Side-chain swaps in a minibinder designed against a bacterial CheW-like domain

An asparagine, able both to donate and to accept hydrogen bonds, stands out among the valines and isoleucines of the site examined here. The target was a bacterial CheW-like domain-containing protein, and the binder was a three-helix miniprotein of 68 residues. All structures, and all verdicts on whether a swap strengthened, weakened or maintained binding, were computed rather than measured.

Target sequence: MKSNTIEKIALQIVTFTVGNEQCGINIMKVQEIIRVIGAVKVPKAPAYVGGVINLRGKIVPVIDLRKRMGKSVAEYTDSSRIIVVDTGNRLAGLVVDAVIDVINLNVNDIEACPAIDENSRSKYIRGIGRKEERLITVLNLDDLLIVSQGIL

Starting binder sequence: SYSKAYFNFLAGFFLEEFEDPEDFKKFFKKFMDKKGNKGEFSPKYQRRLYKVYRKALAELERRKAAAQ

Each variant was made from the running best, initially the starting binder. Swaps always refer to binder residues.

The first swap, K35W, replaced a helix 2 lysine that had no stable contact with the target. Predicted affinity was much higher, and the variant became the running best. The tryptophan lay against target V40, V52, I53, N54 and I59, while binder F31 gave up its contacts with target I53 and N54. The broad indole ring probably covered this largely nonpolar surface as a flexible, charged lysine could not.

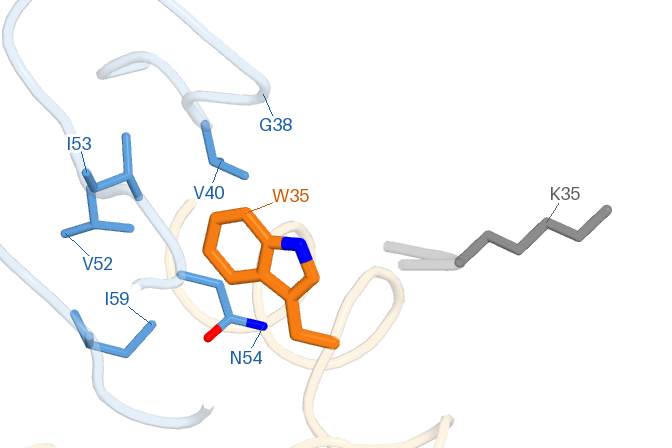
K35W is shown with the old binder laid onto the new pose, the old side chain in gray, the new one in orange and target residues, including V40, V52, I53, N54 and I59, in blue. The close-ups each come from a single predicted structure, whose polar contacts are dashed; only those that persist from model to model count as bonds in the text.

Y6F removed the hydroxyl from a helix 1 tyrosine that touched target L91 and hydrogen-bonded to the backbones of target I59 and N89. The modelled interaction got weaker, so tyrosine stayed. Phenylalanine rested against target D86, N89 and L91 but made neither hydrogen bond. The hydroxyl's link to the I59 backbone likely helped hold the helix in position.

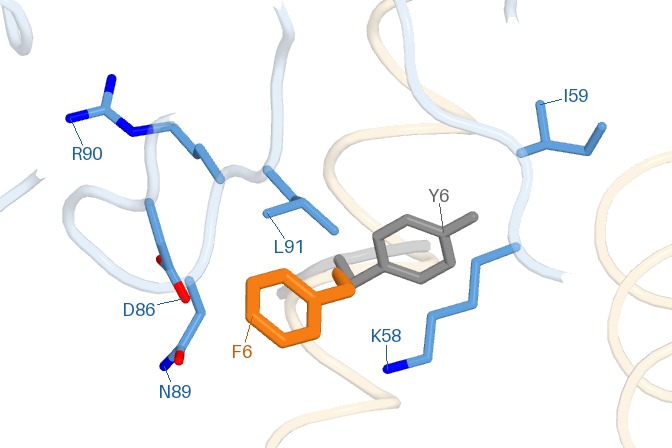
Y6F is shown with target K58, I59, D86, N89 and L91.

W35Y put tyrosine in place of the tryptophan spanning target V40, V52, I53, N54 and I59. The swap was predicted to be very harmful and was dropped. The variant could not be placed reliably on the target, leaving no contacts to interpret. A smaller ring with a polar tip may have covered the patch poorly.

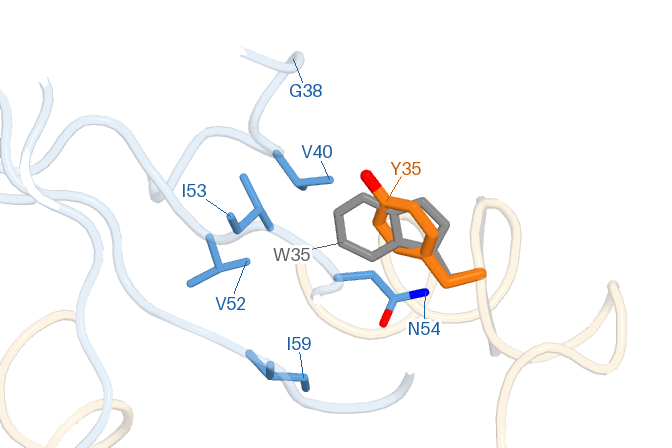
W35Y is shown with target V40, V52, I53, N54 and I59.

F9G deleted a helix 1 side chain that contacted target P61, R90, A92, L145 and V147. Predicted affinity was higher, and the swap was carried forward. Glycine only grazed target N89 and R90, and binder Y2 and Y6 lost, respectively, a contact with target K58 and a backbone hydrogen bond to target N89. These losses do not explain the gain, although the bulky ring may have hindered the seating of its helix.

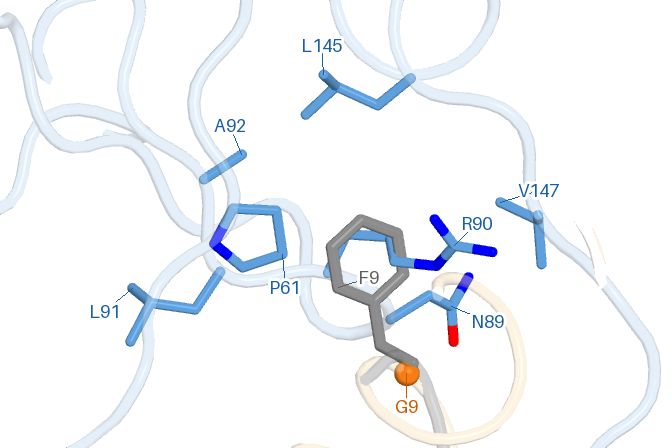
F9G is shown with target P61, N89, R90, A92, L145 and V147.

E40H and F41N together altered a binder loop in which the glutamate hydrogen-bonded to target N54 and the phenylalanine lay on target G57 and I59. The modelled interaction became far weaker, and neither swap was kept. No dependable bound arrangement emerged. Loss of the hydrogen bond, of the nonpolar cover or of both could have been responsible.

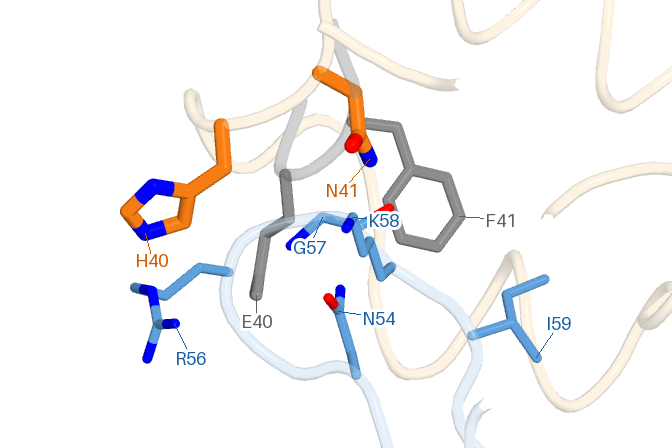
E40H and F41N are shown with target N54, G57 and I59.

F13A cut back a helix 1 phenylalanine that sat among target V42, V49, V52 and P61. Predicted affinity was much lower, and the running best stood. The variant's position on the target was uncertain. A methyl group was presumably too small to fill the space between these nonpolar residues.

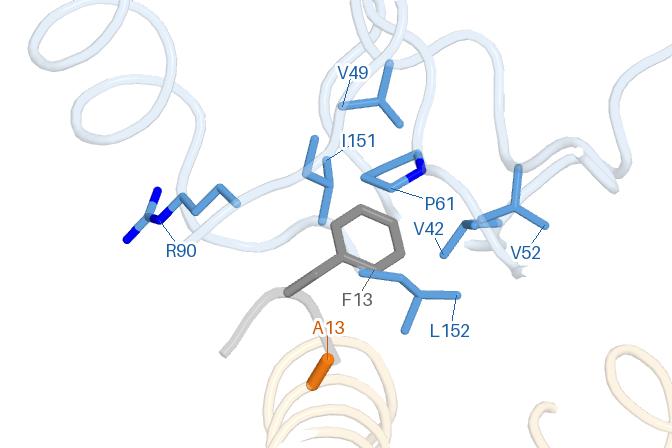
F13A is shown with target V42, V49, V52 and P61.

F13K exchanged the same phenylalanine, with its valine and proline partners, for lysine. This too was predicted to be very harmful and was discarded. Again there was no trustworthy model of the complex. Lysine has length but no flat ring, and burying its charge in nonpolar surroundings would probably be costly.

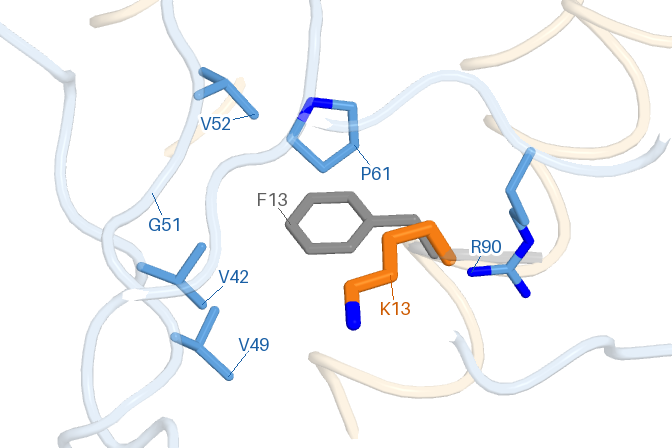
F13K is shown laid onto the earlier design's pose, with target V42, V49, V52 and P61.

W35F substituted phenylalanine for the tryptophan lying across target V40, V52, I53, N54 and I59. The modelled interaction got much weaker, and tryptophan was retained. Phenylalanine reached only target V40 and N54. Together with the tyrosine result, this suggested that the patch needed the breadth of an indole, and that aromatic character alone was insufficient.

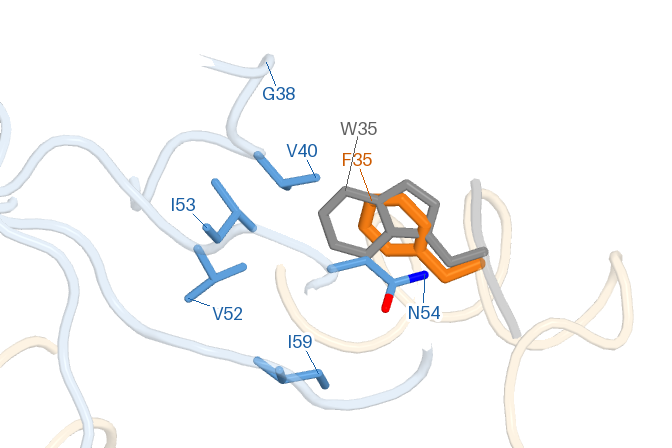
W35F is shown with target V40, V52, I53, N54 and I59.

E17V and F31I replaced a helix 1 glutamate touching target V49 and a helix 2 phenylalanine touching target V40 and I59. The pair was predicted to be helpful, and both entered the running best. Valine contacted target V42, A45, V49 and V147, while isoleucine kept the phenylalanine's partners. Binder F13 also gained target V147, and binder L49 met target I59 as binder W35 left it. Trading a charge for a nonpolar group among target valines plausibly helped, but neither swap was tested alone.

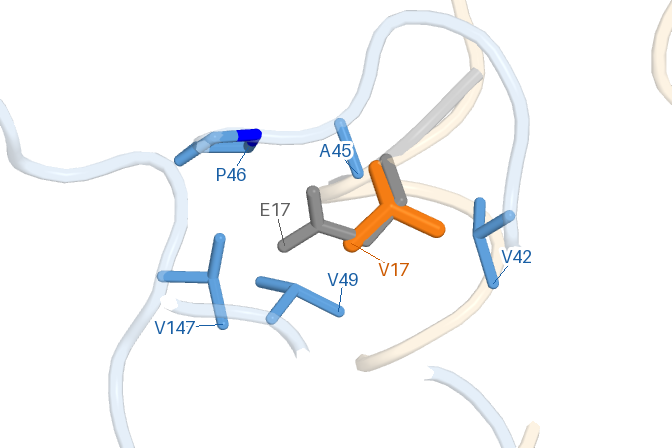
E17V is shown with target V42, A45, V49 and V147.

E16D was combined with F27W. The helix 1 glutamate had formed a salt bridge with target R90 and a hydrogen bond to the backbone of target V147, and the helix 2 phenylalanine had contacted target V40, V42 and V52. Predicted affinity was about the same, and the pair was not adopted. Aspartate kept the salt bridge, losing the V147 hydrogen bond but bonding through its own backbone to target Q149. Tryptophan stayed on target V42 and V52 and hydrogen-bonded to the backbone of target K41. These new bonds may have been offset by packing lost here and at binder F13, F18 and K30.

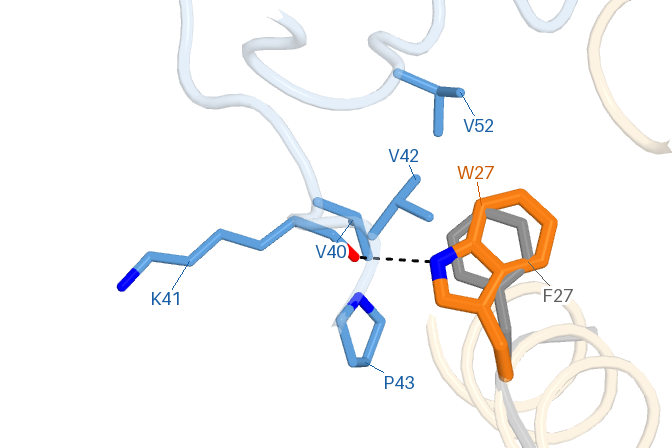
F27W is shown with target V40, K41, V42 and V52.

K34V shortened a helix 2 side chain that leaned on target V40. The swap was predicted to be harmless but brought no gain, so lysine remained. Valine scarcely reached V40, suggesting that this contact contributed little.

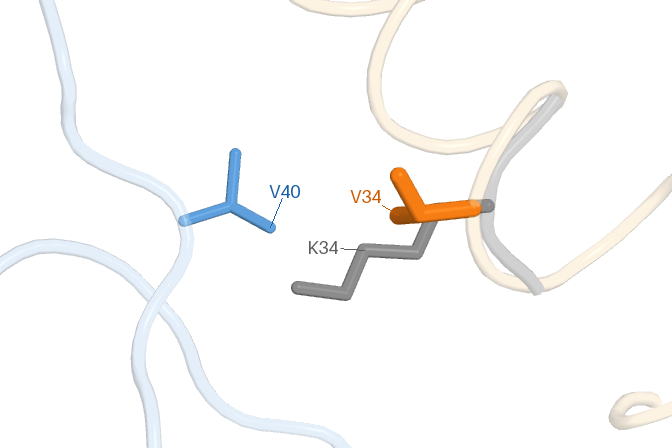
K34V is shown with target V40.

F13W enlarged the helix 1 ring that now contacted target V49, V52, P61 and V147. The modelled interaction was essentially unchanged, and phenylalanine was kept. Tryptophan settled against target V42, V52 and P61. Set beside the alanine and lysine variants, this implied a need for a large nonpolar side chain, which either aromatic residue could meet.

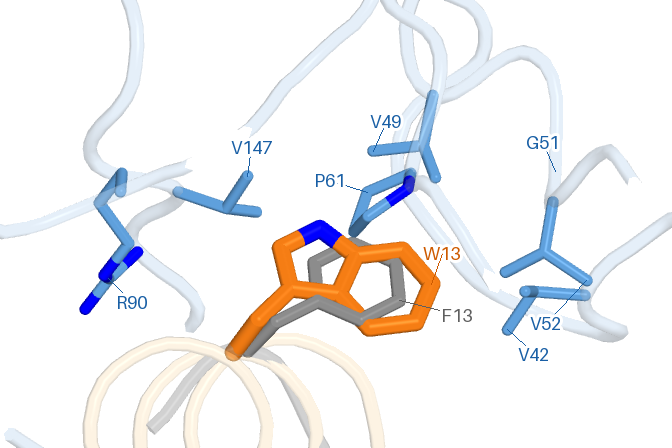
F13W is shown with target V42, V49, V52, P61 and V147.

F18V replaced a binder loop phenylalanine resting on target V42 and P43. Predicted affinity held roughly steady, and the running best did not change. Valine only brushed V42, but binder D23 and F27 picked up contacts with target P43, which may have compensated.

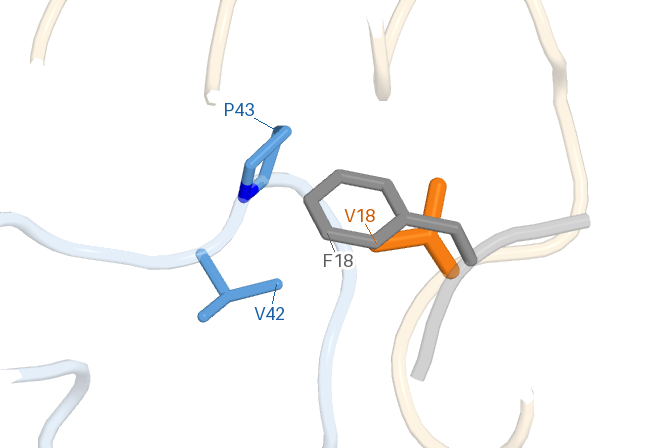
F18V is shown with target V42 and P43.

S1Q and E40Q changed the binder's N-terminal serine, which had no persistent target contact, and the loop glutamate bonded to target N54. Together they were predicted to be harmless, though neither was carried forward. Binder Q1 made only glancing contact with target K58, and binder Q40 preserved the hydrogen bond to N54. That bond apparently did not require a negative charge.

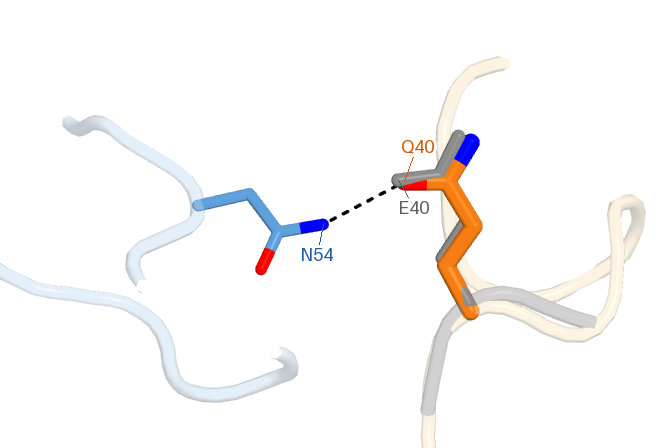
E40Q is shown with target N54.

K30E reversed the charge of a helix 2 residue lying against target V40. The modelled interaction was about as strong as before, and lysine stayed. Glutamate made the same contact, which probably depended on the methylene groups common to both side chains.

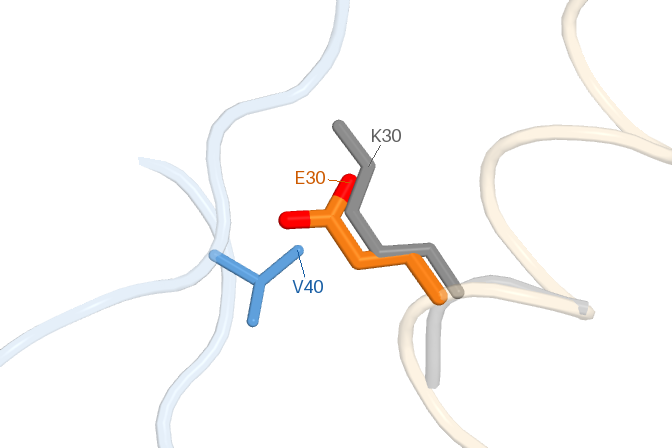
K30E is shown with target V40.

D23N neutralized a helix 2 aspartate that formed a salt bridge with target K44. There was little change in predicted affinity, and the swap was not retained. Asparagine lost the bridge and hardly met K44. The ion pair may have been worth little, as is common where water competes for the charges.

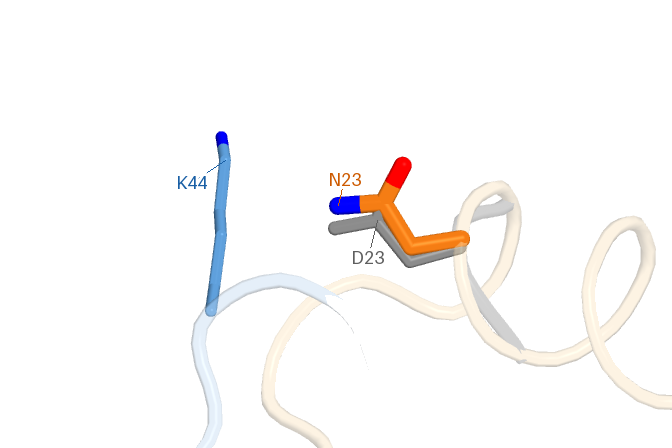
D23N is shown with target K44.

The best design overall carried K35W, F9G, E17V and F31I. Its predicted affinity was much higher than that of the starting binder, and its interface was modelled with confidence.

Final binder sequence: SYSKAYFNGLAGFFLEVFEDPEDFKKFFKKIMDKWGNKGEFSPKYQRRLYKVYRKALAELERRKAAAQ

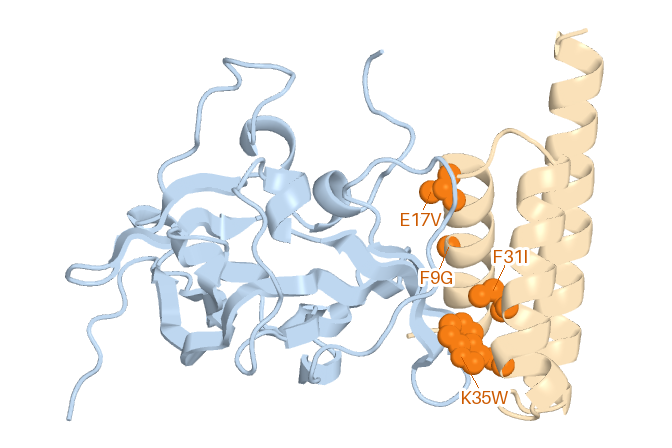
The whole final complex is shown with the target in pale blue, the binder in pale orange and the side chains that differ from the start as orange spheres.

For this target, the predictions favored broad nonpolar coverage supported by a few hydrogen bonds. The clearest preferences were tryptophan at binder position 35, over target V40, V52, I53 and N54, and phenylalanine or tryptophan at binder position 13, against target V52 and P61. Tyrosine was preferred at binder position 6, where it bonded to the target backbone at I59. The binder loop did best with a hydrogen-bond partner for target N54 at position 40, either glutamate or glutamine, beside phenylalanine at 41, although their contributions were not separated. Glycine was favored over phenylalanine at binder position 9, and binder V17 and I31 were favored as a pair. Binder positions 18, 23, 30 and 34 tolerated the swaps tried, as did 16 and 27 together. The predictions argued against a smaller ring at 35, a tiny or charged residue at 13, removal of the hydroxyl at 6, and histidine with asparagine at 40 and 41.